Interviewer: The target is a Desulfococcus sulfur relay protein of the TusE/DsrC/DsvC family, possibly one domain of it: MATIEFKGKEFDVDEDGFITDYKQWNQEWVEYVKEQEGIDELTDEHHLVVKVLQEYYEKNGIAPMVRVLSKLTKMKLKHIYELFPSGPGKGACKMAGLPKPTGCV

The starting minibinder is: SRLIMRLINLMELIPDRKDKVYFILQFMMDHEELKRVGERYTDLFNNSGDVEGVLDKLERWIYRNR

The two are predicted to dock like this:
């Protein structure tokens, strides 16, 4: 396990770079992941995906499968990859501060 | 390949055929060795919405390349 510092904030992460304590999530974490993913700017669609993921996780205790995320956001799978180049797991769930989803390596 | 065998083992645990298509496409898109194939079939699925047709094509490709 490791600790990341970004813009004066600290985050404890697993070996794949996912936050290990969801309560550490904040806007600096979002910015950190944005930079790691090479995303030029976060749009309303990015924020919607993160919000949907967090709401689902807070209600259910697990990240949604990608089909569920696609349904809830009304975004096709390809569009989610356009927003998050590393995909819904390594990209979007990571940015949302969720644990690595089921089926992600 | 080891990666394709892992995909086969995981996807065979998924009974719902629509869930299986999404899982396979995500798996392929998330692994560099399979990403080009994943993009092709993701485009096909996005354009058609044909779960059974896309799944049949995916399974044929996957088992051929194991």
């Amino acid at each position: 396990m490791a600790t990341i510092e970004f813009k004066g904030k600290e985050f404890d992460v697993d070996e794949d770079g996912f936050i290990t304590d969801y309560k550490q999530w904040n806007q600096e974490w979002v910015e950190y992941v944005k930079e790691q993913e090479g995303i030029d700017e976060l749009t309303d669609e990015h924020h919607l995906v993160v919000k949907v993921l967090q709401e689902y996780y807070e209600k259910n205790g697990i990240a949604p499968m990608v089909r569920v995320l696609s349904k809830l956001t009304k975004m096709k799978l390809k569009h989610i990859y356009e927003l998050f180049p590393s995909g819904p797991g390594k990209g979007a769930c990571k940015m949302a501060g969720l644990p690595k989803p089921t089926g992600c390596v | 390949s080891r990666l394709i065998m892992r995909l086969i083992n995981l996807m065979e645990l998924i009974p719902d055929r629509k869930d299986k298509v999404y899982f396979i496409l995500q798996f392929m898109m998330d692994h560099e060795e399979l990403k080009r194939v994943g993009e092709r079939y993701t485009d096909l699925f996005n354009n058609s919405g044909d779960v059974e047709g896309v799944l049949d094509k995916l399974e044929r490709w996957i088992y051929r390349n194991r």

How does it sit?

Designer: All structures and changes in binding here are computed, not measured. The binder's Asp16 and Asp19 form salt bridges with the target's Arg67. Its second helix runs past the target's Val66, Leu77, Tyr81 and Pro88, while its third meets Lys76 and Lys78.

Interviewer: The first round changes Lys18 to Trp and Gln26 to Ile in the second helix. Lys18 lies against the target's Arg67, and Gln26 against Val66 and Pro88. What's the predicted outcome?

Designer: A reduction, with no reliable placement on the target. Either substitution could be responsible, so the starting design stays.

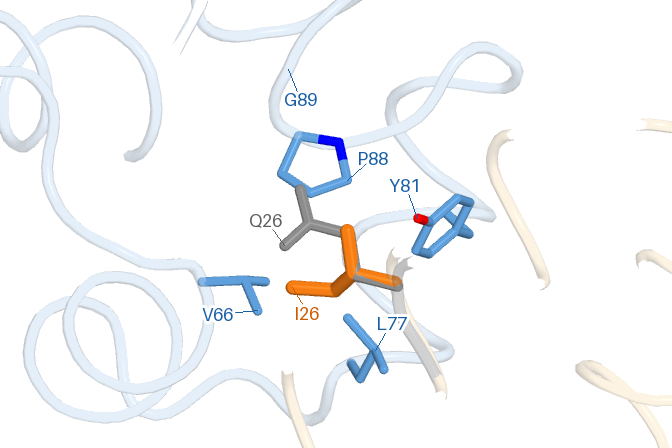
Gln26 to Ile, overlaid on the earlier pose near Val66, Tyr81 and Pro88, with the old side chain gray, the new orange and target residues blue. Here and below, any dashes link polar atoms that lie close in one sampled model; the text counts only contacts that most of the models share.

Interviewer: Next come Arg6 to Asn and Asn46 to Glu. Arg6, in the first helix, grazes the target's Val105; Asn46, in the third, touches Lys76 and makes a backbone hydrogen bond there. True or false: predicted binding strengthens.

Designer: True, greatly, and both are kept. Asn6 makes no lasting contact, and the binder's Leu25 leaves Leu77. Glu46 rests against Lys76 and Leu77 and hydrogen-bonds to the backbone of Leu77 and Lys78. A carboxylate suits backbone NH groups flanked by lysines, making Glu46 the likelier contributor.

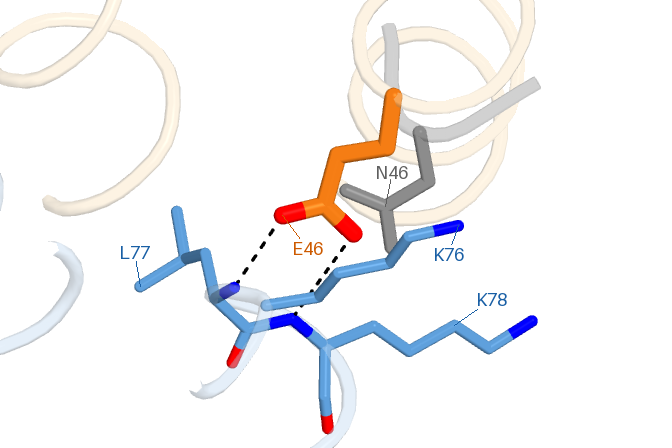
Asn46 to Glu beside the target's Lys76, Leu77 and Lys78.

Interviewer: Gln26 now touches the target's Val66 and Pro88 and has a backbone hydrogen bond with Tyr81. Does Gln26 to Leu compromise predicted recognition?

Designer: Yes, severely. Leu26 contacts Tyr81 and Pro88, but loses Val66 and the hydrogen bond. Despite its hydrophobic neighbors, this position may need glutamine's unbranched reach or polar tip.

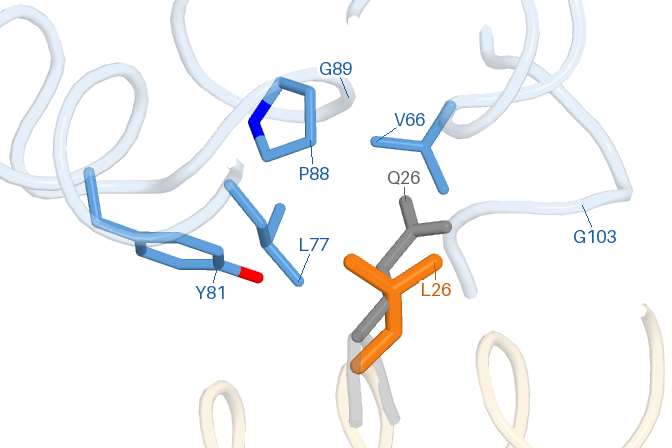
Gln26 to Leu among the target's Val66, Tyr81 and Pro88.

Interviewer: Lys18 still places its positive charge beside the target's Arg67. What is expected from Lys18 to Glu?

Designer: An improvement, making this the best design so far. Glu18 stays against Arg67 and adds a salt bridge, so attraction probably replaces repulsion.

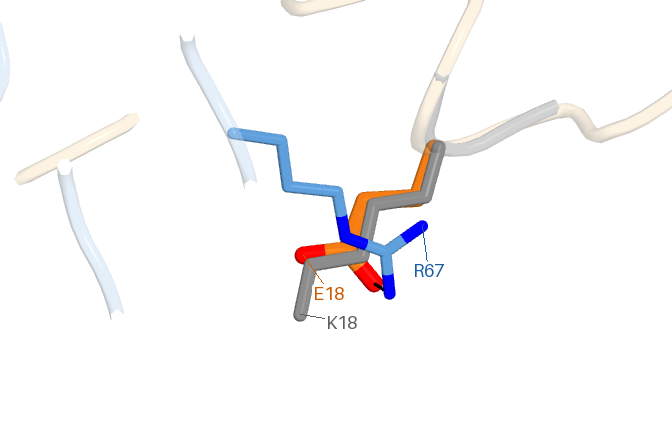
Lys18 to Glu beside the target's Arg67.

Interviewer: Asp30, in the second helix, hydrogen-bonds to the target's Tyr81. Asp43, in the third, lies against Lys78 in a salt bridge. True or false: Asp30 to Val with Asp43 to Glu strengthens modelled binding.

Designer: False; it gets far weaker, with no dependable pose. Valine's side chain cannot hydrogen-bond, and glutamate may carry its charge too far out, but their effects can't be separated.

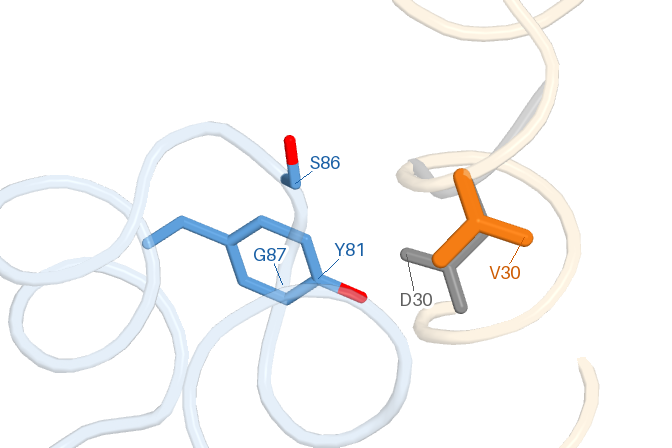
Asp30 to Val, overlaid on the earlier pose near the target's Tyr81, Ser86 and Gly87.

Interviewer: Tyr22, in the second helix, rests on the target's Val66 and Arg67; Thr42, in the third, on Leu77 and Lys78. Do Tyr22 to Trp and Thr42 to Val compromise predicted recognition?

Designer: No, it improves, and both carry forward. Trp22 keeps Val66 and Arg67 and also reaches Ser70 and Leu77, while Val42 touches only Lys78. The larger ring may cover more surface, and valine may suit lysine's hydrocarbon stem, but neither earns sole credit.

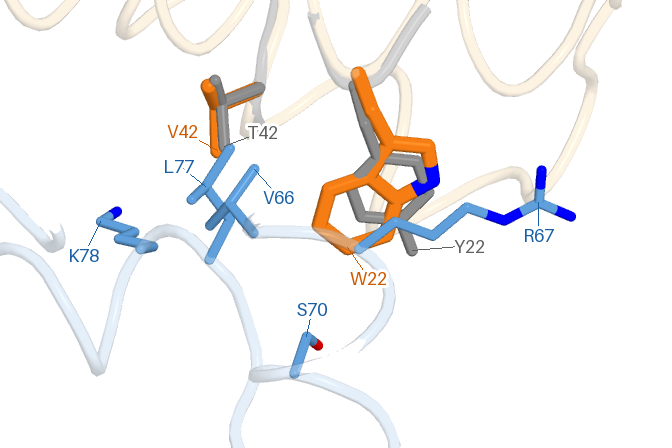
Tyr22 to Trp and Thr42 to Val against the target's Val66, Arg67, Ser70, Leu77 and Lys78.

Interviewer: What's the predicted outcome of Glu18 to Tyr with Phe27 to Leu? Glu18 pairs with the target's Arg67, while Phe27 has no consistent contact.

Designer: A large reduction. Tyr18 touches Arg67 without a salt bridge, the binder's Asp16 loses its bridge too, and Leu27 stays uninvolved. New contacts elsewhere, including with the target's Met65, apparently cannot replace the charge pairing.

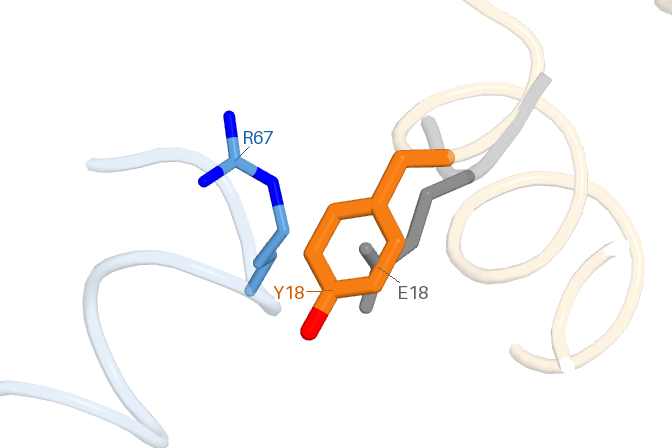
Glu18 to Tyr beside the target's Arg67.

Interviewer: Met29, in the second helix, leans on the target's Tyr81, and Asp43 pairs with Lys78. True or false: Met29 to Gln with Asp43 to Arg strengthens predicted binding.

Designer: False; it falls sharply, and no pose is trustworthy. Arginine would bring a like charge toward Lys78, and glutamine is a more polar partner for the ring. Either could hurt.

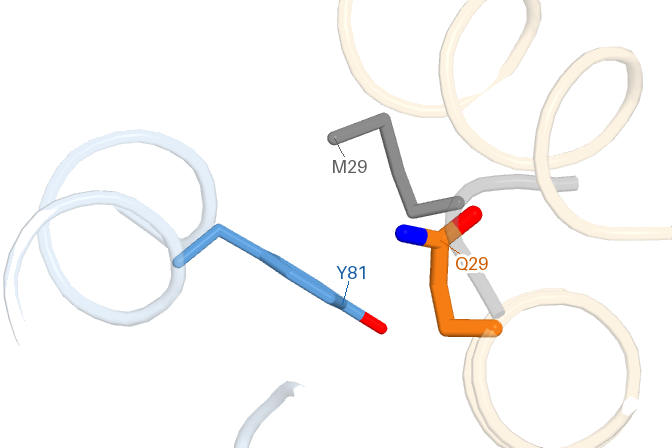
Met29 to Gln beside the target's Tyr81.

Interviewer: Do Asp43 to Tyr and Glu46 to Leu compromise modelled recognition? Asp43 bridges to the target's Lys78, and Glu46 bonds to the backbone of Leu77 and Lys78.

Designer: Yes, heavily, leaving the placement uncertain. Two negative charges vanish from beside the lysines, and leucine's side chain cannot make those hydrogen bonds, which plausibly explains it.

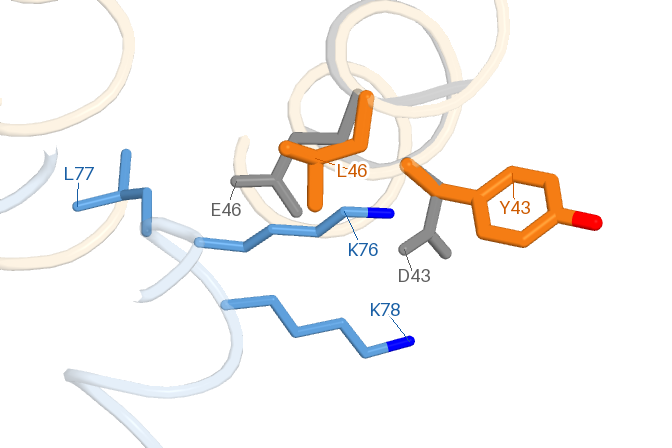
Glu46 to Leu and Asp43 to Tyr, overlaid on the earlier pose near the target's Lys76, Leu77 and Lys78.

Interviewer: Now Asp19 to Tyr with Glu46 to Gly, replacing a salt bridge partner of the target's Arg67 and the side chain holding the Leu77 and Lys78 backbone. What's the prediction?

Designer: A large reduction, without a credible pose. Both charged patches lose an acid, and glycine may also loosen the third helix.

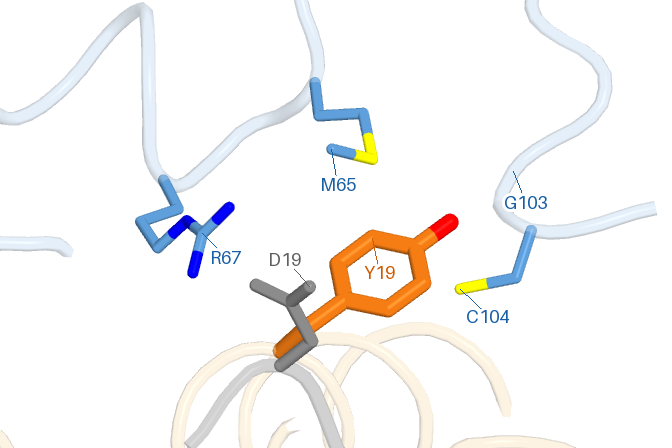
Asp19 to Tyr near the target's Met65, Arg67, Gly103 and Cys104.

Interviewer: Back to the acids at the target's Lys78 and the adjoining backbone. True or false: Asp43 to Glu with Glu46 to Tyr strengthens computed binding.

Designer: False; it gets much weaker, and the pose is unresolved. Keeping a charge at 43 isn't enough. Tyrosine may fit poorly where the carboxylate sat, though Glu43 could contribute, having also appeared in an earlier weakened variant.

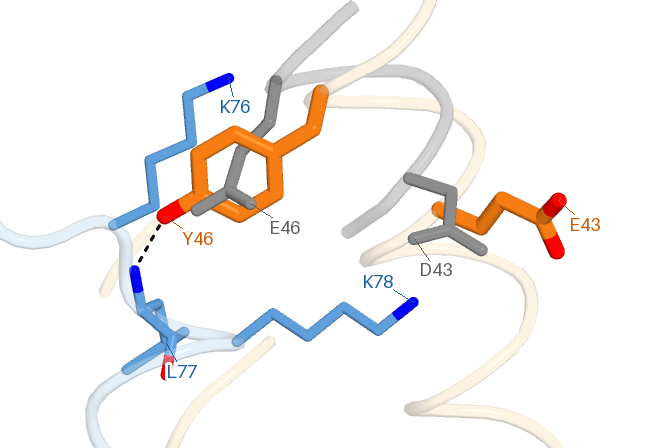
Glu46 to Tyr and Asp43 to Glu near the target's Lys76, Leu77 and Lys78.

Interviewer: Phe23, in the second helix, has no regular contact; Asp30 touches and hydrogen-bonds to the target's Tyr81. Do Phe23 to Val and Asp30 to Asn compromise predicted recognition?

Designer: Yes, it declines. Val23 brushes Met65, and Asn30 keeps the hydrogen bond but loses the packing. Elsewhere, Glu46 slips off Leu77 while Asp19 and Gln26 gain contacts. A neutral amide may bond less strongly, but these mixed changes don't settle the cause.

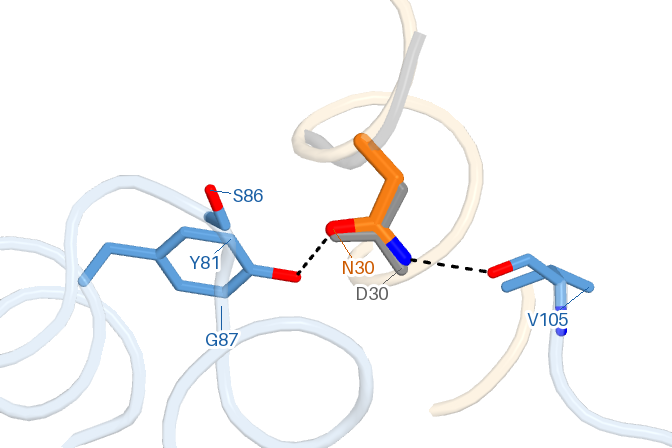
Asp30 to Asn near the target's Tyr81, Ser86, Gly87 and Val105.

Interviewer: What is expected from Glu46 to Lys alone? The glutamate touches the target's Lys76 and Leu77, besides bonding to the backbone.

Designer: A large reduction, with no convincing placement. This isolates position 46: lysine's ammonium cannot accept hydrogen bonds and would probably repel the target's lysines.

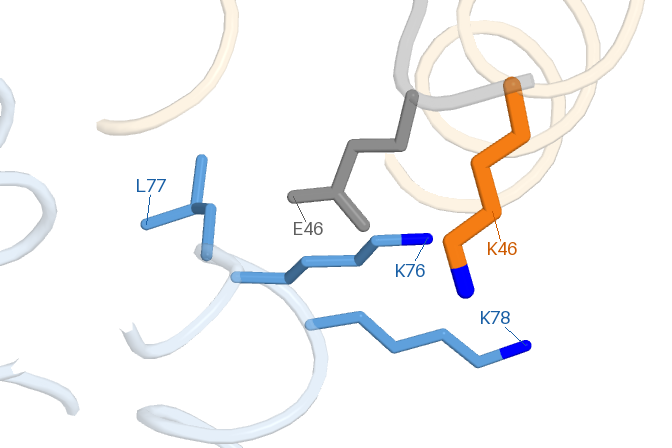
Glu46 to Lys, overlaid on the earlier pose near the target's Lys76, Leu77 and Lys78.

Interviewer: Phe23 remains without a stable contact, and Gln26 touches the target's Val66. True or false: Phe23 to Tyr with Gln26 to His strengthens predicted binding.

Designer: False; it weakens greatly. Yet Tyr23 reaches Cys104, and His26 touches Val66, Pro88 and Val105, hydrogen-bonding to Val105's backbone. Glu46 loses Leu77, perhaps reflecting a shifted binder, but the contacts don't really explain the drop.

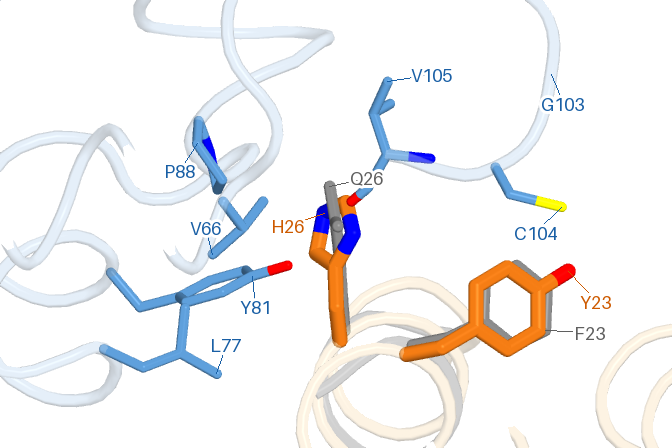
Gln26 to His and Phe23 to Tyr near the target's Val66, Pro88, Cys104 and Val105.

Interviewer: Asn6 has no lasting contact, while Trp22 spans the target's Val66, Arg67, Ser70 and Leu77. Do the reversions Asn6 to Arg and Trp22 to Tyr compromise modelled recognition?

Designer: No, it is essentially unaffected, and the best design so far stays. Arg6 finds no steady partner, Tyr22 keeps only Val66 and Arg67, and Gln26 gains Pro88. Unless the substitutions offset each other, this suggests Glu46 and Val42 mattered more in those earlier paired gains.

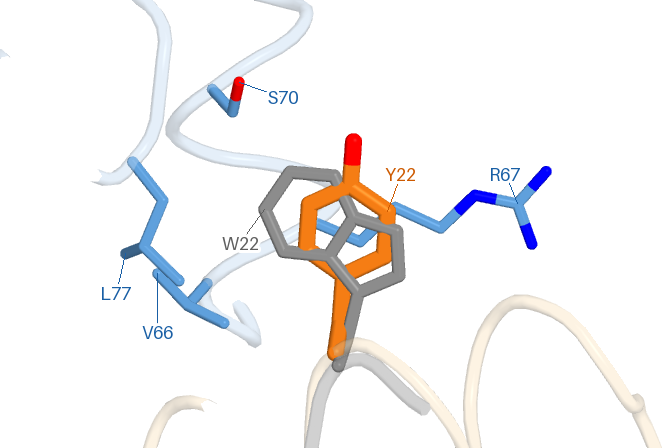
Trp22 to Tyr beside the target's Val66, Arg67, Ser70 and Leu77.

Interviewer: What's the predicted outcome of Asp30 to Phe with Glu46 to Asp? They currently hydrogen-bond to the target's Tyr81 and to the Leu77 and Lys78 backbone, respectively.

Designer: A large reduction, with no reliable pose. Phenylalanine gives up the bond to Tyr81, and aspartate may be too short to reach the backbone. Either could account for it.

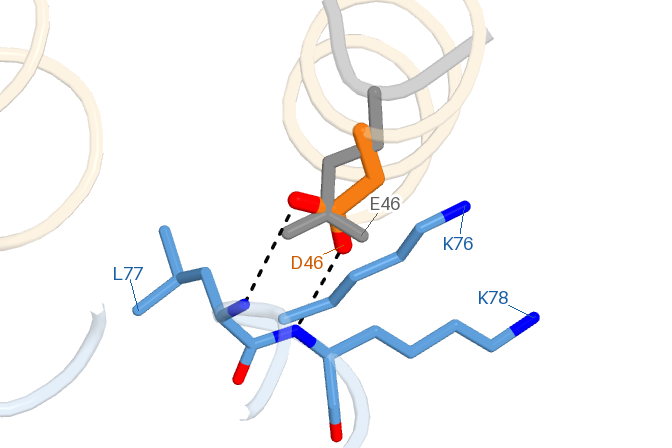
Glu46 to Asp near the target's Lys76, Leu77 and Lys78.

Interviewer: Which design is best overall?

Designer: The one combining Arg6 to Asn, Lys18 to Glu, Tyr22 to Trp, Thr42 to Val and Asn46 to Glu. Its modelled interface is confident, and it is predicted to bind far better than the start: SRLIMNLINLMELIPDREDKVWFILQFMMDHEELKRVGERYVDLFENSGDVEGVLDKLERWIYRNR

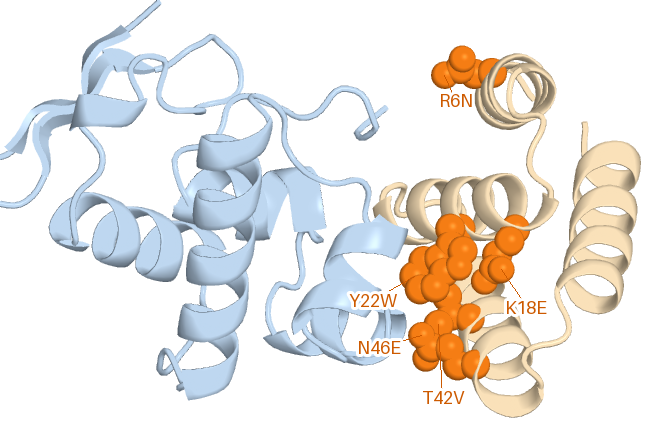
The final complex, with the target pale blue, the binder pale orange and side chains differing from the start as orange spheres.

Interviewer: So what does this target want from a binder?

Designer: The predictions favor acids at two positive patches: binder Asp16, Glu18 and Asp19 around the target's Arg67, and Asp43 and Glu46 along Lys76 to Lys78. The evidence is clearest for glutamate at 18 and 46, since Asp19 and Asp43 change only in pairs and Asp16 never changes.

Between the patches, they favor tryptophan or tyrosine at 22 over Val66 and Arg67, and glutamine at 26. More tentatively, they favor Val42 against Lys78, with Met29 and Asp30 against Tyr81. They argue against positive charges facing either patch, trading the acids for bulky neutral side chains, and leucine at 26, even though its surroundings look hydrophobic.